The target is a DUF3783 domain-containing protein from Eubacteriales.

Target sequence: MKPTILLFNFTDKTRYNSVIKAILPLKIKIKKVDREDYLQPIGYLAGKKDIDPAVEKYEGPELADEMLLISDLTDMKLNQLLLSLKKSSVRIKLKAVLTQNNEKWNPIQLYEELIKEHEALNK

Starting minibinder sequence: NSIAILLEQIKELVELFKRDYSEEIEKTGKDPEEVLRELAKKPGAVDVYAYRYRKLMKELEEELQ

Predicted complex (target, then binder):
């Protein structure tokens, strides 16, 4: 599996460039996911060959927040990613890890779960 | 040794978590690691900090056996 970072809701070029600049030194593949693909399994989007694509295109609203998904990073690279974002003052509120349990979720389902988890932080 | 390394990694993770979410954590009045531990207790939590904390705690428990 090739380590990959997936970016959602990064159509703003200034924000996208800020994130790319922060992550580039880590030499990790970066994929910007278009909104029409928000019904695809996140494992498929990450390049996992054993997960089939969905046929339907997403026609709903864009996410209300930026979201970053981490696929197949070593513990060292994952820690380096978090440090690089911090050093560059790049804040991405929603950051998730792709796992065997969630790899068939689509980005909408992932987003809703992250929002629910973050609402717990505000209690 | 392996235990010392894991403890330092947990400490570093909590500091990163605290720095990213300091405003939100301050509203709770709780210790940052307590907040992270509560987040990580949820089965299947996908948040990056919860994921890393659970993995580090599992490795620590294995080293203490």
């Amino acid at each position: 599996m090739k380590p990959t970072i997936l970016l959602f809701n990064f159509t703003d070029k200034t924000r996208y460039n800020s994130v790319i600049k922060a992550i580039l030194p880590l030499k990790i593949k970066i994929k910007k996911v278009d909104r029409e693909d928000y019904l695809q399994p996140i494992g498929y989007l990450a390049g996992k060959k054993d997960i089939d694509p969905a046929v339907e295109k997403y026609e709903g609203p864009e996410l209300a927040d930026e979201m970053l998904l981490i696929s197949d990073l070593t513990d060292m690279k994952l820690n380096q990613l978090l440090l690089s974002l911090k050093k560059s003052s790049v804040r991405i509120k929603l950051k998730a890890v792709l796992t065997q349990n969630n790899e068939k979720w689509n980005p909408i389902q992932l987003y809703e779960e992250l929002i629910k988890e973050h609402e717990a932080l505000n209690k | 040794n392996s235990i010392a390394i894991l403890l330092e990694q947990i400490k570093e993770l909590v500091e990163l978590f605290k720095r990213d979410y300091s405003e939100e954590i301050e509203k709770t009045g709780k210790d940052p690691e307590e907040v992270l531990r509560e987040l990580a207790k949820k089965p299947g939590a996908v948040d990056v900090y919860a994921y890393r904390y659970r993995k580090l705690m599992k490795e620590l428990e294995e080293e203490l056996q």

All structures and binding effects described here are computed predictions, not experimental measurements.

The first candidate, Arg52Pro, scores below the starting design, which remains the reference. In the binder's third helix, Arg52 forms a salt bridge with target Asp75 and rests against target Leu78. Proline keeps no steady contact, and binder Lys55 also loses its bridge to Asp75. Proline's tendency to disrupt helices probably adds to the cost.

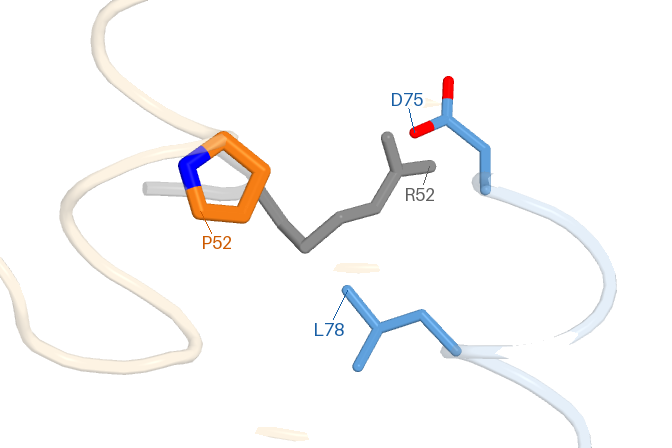
Arg52Pro beside target Asp75 and Leu78, with the old side chain in gray, the new one in orange and target residues in blue. Only one of the repeated predictions is pictured each time, with dashes for its possible hydrogen bonds; a bond that most other predictions lack is treated as absent in the text.

Asp47Glu+Arg52Gln is predicted to be helpful and becomes the reference. In the binder loop before the third helix, Glu47 gives up a hydrogen bond to target His118, but reaches target Leu114 and avoids aspartate's close approach to the like charge of target Glu117. Binder Gln52 replaces the salt bridge to target Asp75 with a hydrogen bond and stays against target Leu78. This candidate alone cannot separate the two changes.

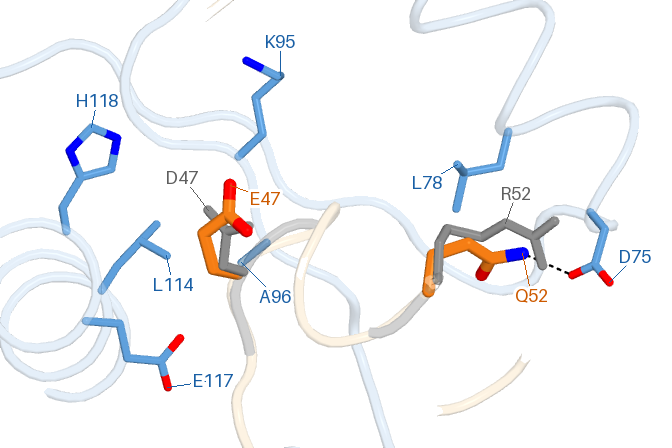
Asp47Glu+Arg52Gln with target Asp75, Leu78, Leu114, Glu117 and His118.

Glu24Arg, in the binder's first helix, is predicted to be harmful and is dropped. Glutamate pairs with target Arg91, whereas arginine meets target Leu121 and Asn122 instead. Binder Asp20 and Tyr21 also lose hydrogen bonds to the target loop carrying Arg91 and Lys93, suggesting that a positive charge is poorly suited beside this basic stretch.

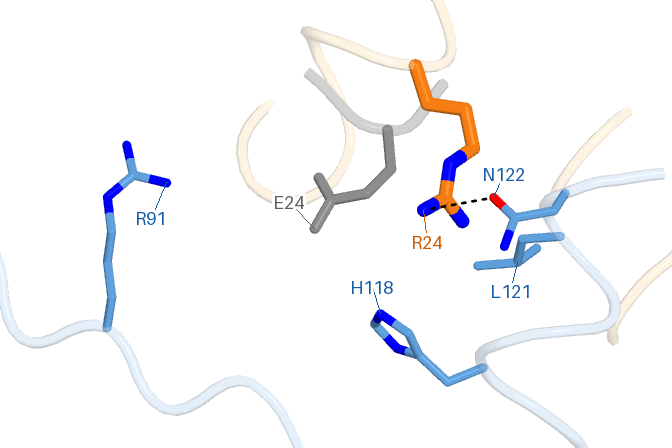
Glu24Arg among target Arg91, His118, Leu121 and Asn122.

Leu13Ile+Lys55Arg scores far below the reference. Either side chain at binder position 13 only grazes target Leu82, and binder Arg55 preserves the salt bridge to target Asp75, so the direct contacts do not explain the drop. Elsewhere, the first helix loses polar links to target Asn79 and Arg91. That helix may have shifted, but neither change can be singled out.

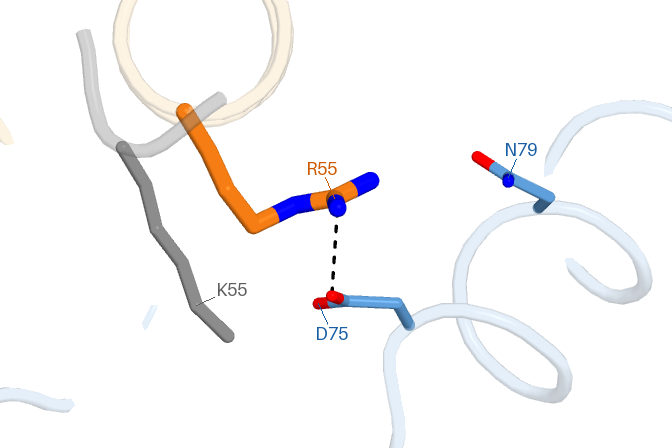
Lys55Arg next to target Asp75 and Asn79.

Gln9Tyr is predicted to be harmless, and the reference stands. Glutamine in the first helix hardly reaches target Asp75, while tyrosine lies across target Asp75, Met76 and Asn79. Covering more of this surface brings no evident gain.

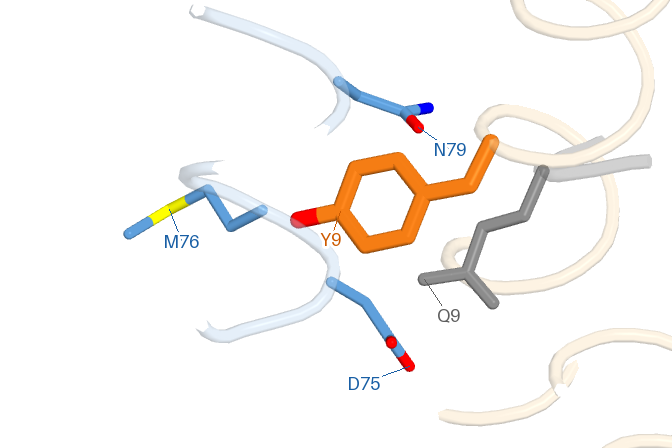
Gln9Tyr with target Asp75, Met76 and Asn79.

Leu39Met scores above the reference and is carried forward. Both side chains extend from the binder's second helix to target Leu121, which binder Glu24 now touches too, while some contacts elsewhere disappear. Flexible, unbranched methionine may fit more easily around that leucine, though the contacts give no clear explanation.

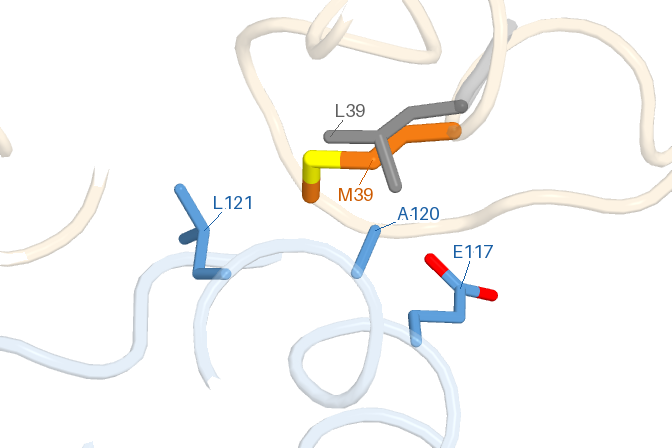
Leu39Met near target Glu117, Ala120 and Leu121.

Arg19Trp is predicted to be helpful and joins the reference. From the first helix, arginine lies against target Lys86. Tryptophan spreads over target Leu85, Lys86, Ser89 and Arg91 and adds a backbone hydrogen bond to Arg91. Its broad ring plausibly suits the leucine and the hydrocarbon stems of the basic residues without bringing another positive charge. The gain comes even though binder Asp20 and Glu24 lose their salt bridges to target Arg91.

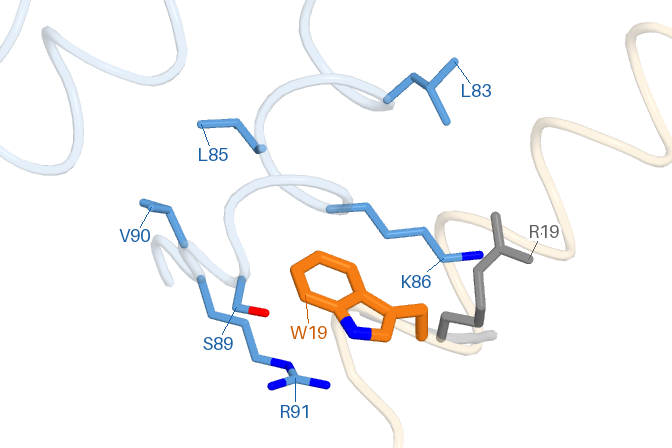
Arg19Trp with target Leu85, Lys86, Ser89 and Arg91.

Ala45Ile scores level with the reference and is not kept. The larger binder loop residue leans on target Glu117, which alanine only brushes. Meanwhile, target Leu121 gains binder Phe17 as a partner but loses binder Glu24, Val35 and Met39, so gains and losses may cancel.

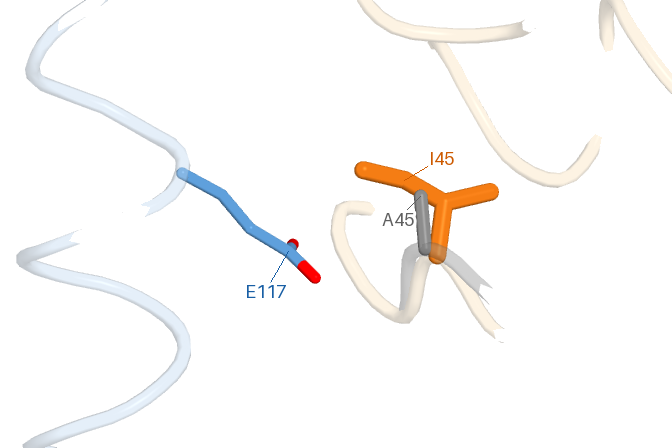
Ala45Ile beside target Glu117.

Ser22Met is predicted to be harmless, leaving the reference as it is. Serine and methionine alike make only glancing contact with target Arg91, so this first-helix position seems too peripheral for the extra length to matter.

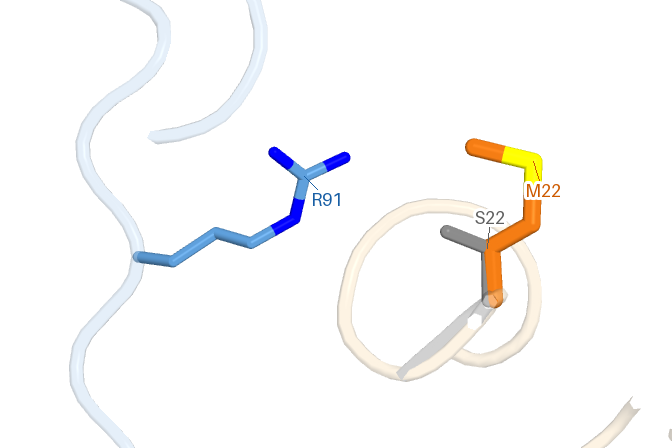
Ser22Met beside target Arg91.

Glu47Asp, which restores the starting residue, scores about the same as the reference, and Glu47 stays. Aspartate trades contact with target Leu114 for the hydrogen bond to target His118, while the backbone bond to target Glu117 persists. This suggests that Gln52 supplies the benefit of the earlier pair, although the binder has since changed elsewhere.

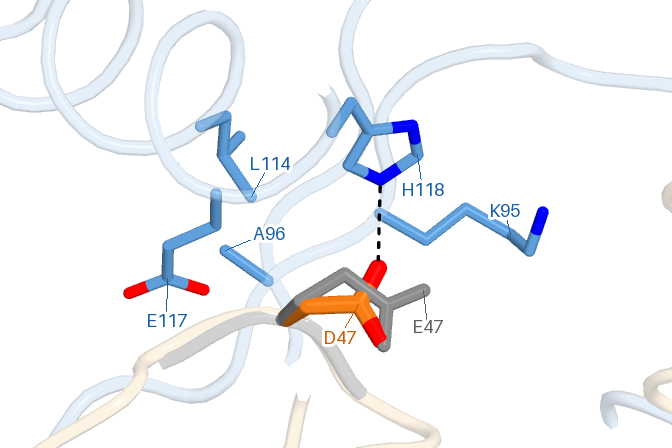
Glu47Asp with target Leu114, Glu117 and His118.

Ala45Lys+Tyr51Trp is predicted to be harmless but is not adopted. Binder Lys45 touches target Glu117 without forming a salt bridge, and binder Lys42 loses its bridge to target Glu113. In the third helix, tryptophan covers target Val97 and Thr99 just as tyrosine does, so the larger ring finds no new partner.

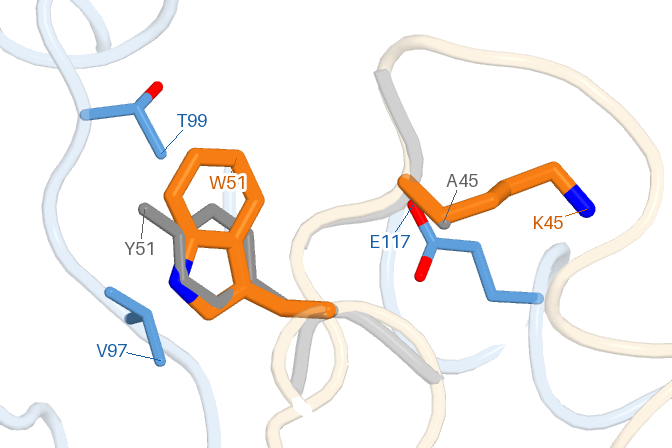
Ala45Lys+Tyr51Trp with target Val97, Thr99 and Glu117.

With Glu59Lys, the candidate scores on a par with the reference, which is retained. The change turns a like-charge encounter with target Asp75 into a salt bridge. That looks favorable, but binder Gln52 and Lys55 already engage this aspartate from the same helix, and another partner may add little.

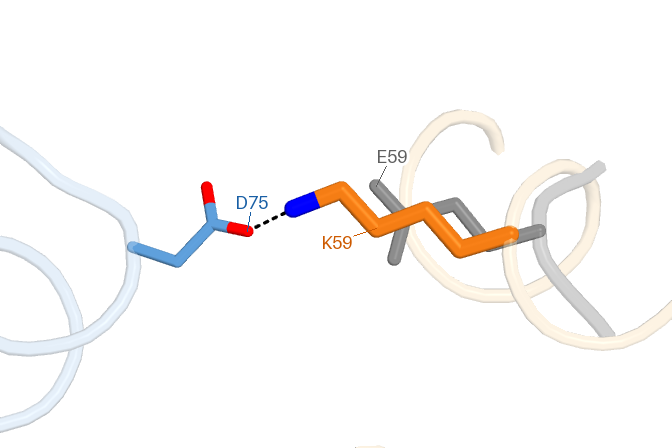
Glu59Lys near target Asp75.

Leu16Tyr is predicted to be harmless, and leucine stays. Both residues sit against target Leu82, Leu83 and Lys86, and tyrosine also reaches target Asn79. Binder Val48 loses contact with target Leu82, however, which may offset the wider footprint of the first helix.

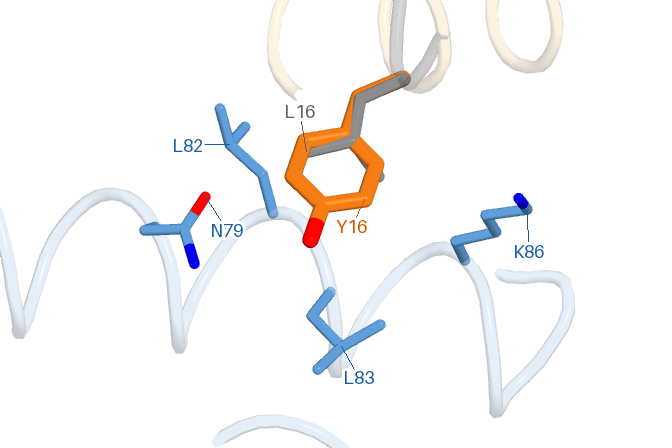
Leu16Tyr with target Asn79, Leu82, Leu83 and Lys86.

Glu47Ile scores about even with the reference and is set aside. Isoleucine nestles against target Leu114 and Glu117 and keeps the backbone hydrogen bond to the latter. Aspartate, glutamate and isoleucine all preserve that bond, so the backbone's placement probably matters more here than the side chain's charge.

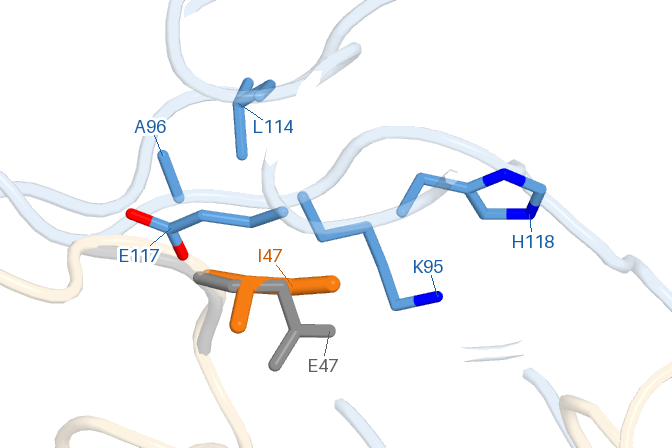
Glu47Ile with target Leu114, Glu117 and His118.

Gly44Met+Val48Tyr is predicted to be harmful, and neither change is kept. Methionine in the binder loop gains contact with target Asn101. Tyrosine occupies valine's site among target Ile70, Leu78, Leu82, Lys95 and Val97, while binder Leu16 loses touch with target Leu83 and Lys86. The ring may be too bulky for this largely hydrophobic pocket, or the loop may need glycine's flexibility; the pair leaves both possibilities open.

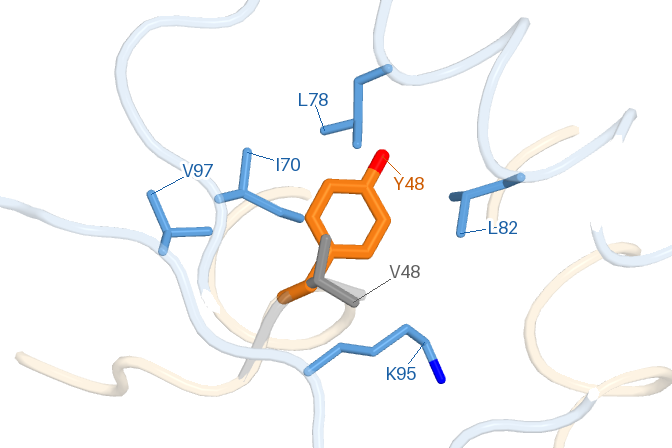
Val48Tyr among target Ile70, Leu78, Leu82, Lys95 and Val97.

Leu13Phe scores below the reference and is discarded. Phenylalanine makes fuller contact with target Leu82 than leucine does, but binder Asp20 and Tyr21 lose their hydrogen bonds to target Arg91 and Lys93, respectively. The Asp20 bond is also lost in the candidate containing Leu13Ile, which hints that leucine's shape helps seat the first helix.

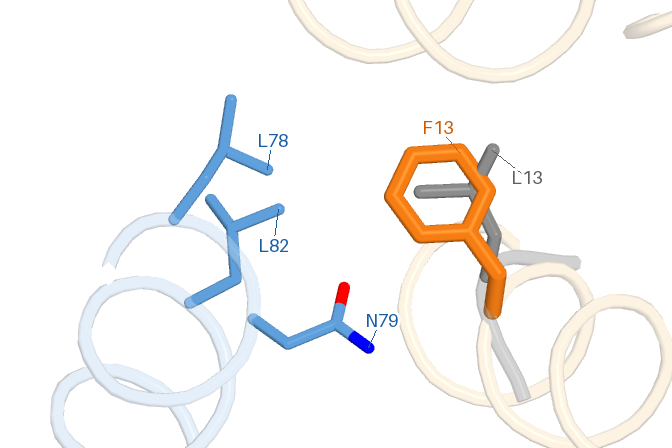
Leu13Phe with target Leu78, Asn79 and Leu82.

The best design overall carries Arg19Trp+Leu39Met+Asp47Glu+Arg52Gln. It scores far above the starting design, and its interface is predicted with confidence.

Final sequence: NSIAILLEQIKELVELFKWDYSEEIEKTGKDPEEVLREMAKKPGAVEVYAYQYRKLMKELEEELQ

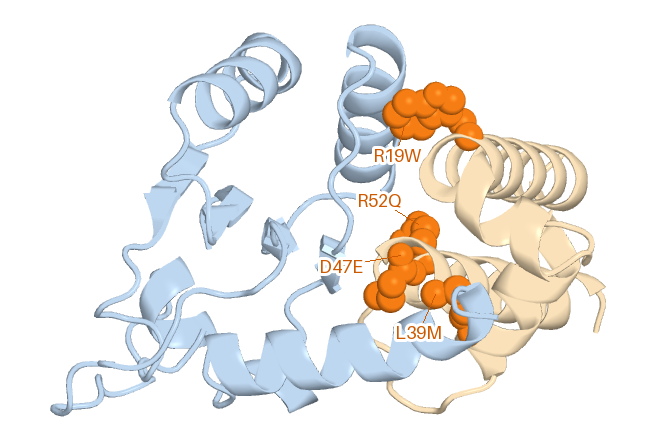
The whole final complex, with the target in pale blue, the binder in pale orange and the side chains that differ from the start as orange spheres.

The predictions favor a binder that places Val48 in the pocket around target Ile70, Leu78 and Leu82, with the backbones of binder Val46 and Val48 hydrogen-bonded to the target strand at Val97 and Lys95. In the binder's first helix, they favor tryptophan over arginine at 19, leucine or tyrosine at 16, and Asp20 and Tyr21 bonded to the target's basic stretch from Arg91 to Lys95. Methionine is preferred at binder position 39, against target Leu121. The third helix accepts tyrosine or tryptophan at 51 and appears to do best with neutral, hydrogen-bonding glutamine at 52, which engages target Asp75 alongside binder Lys55.

Binder positions 9, 22, 45, 47 and 59 tolerate the changes tried, with no predicted gain even where contacts are added. The changes to avoid are proline at 52, arginine at 24 and phenylalanine at 13, along with the pairs Gly44Met+Val48Tyr and, above all, Leu13Ile+Lys55Arg.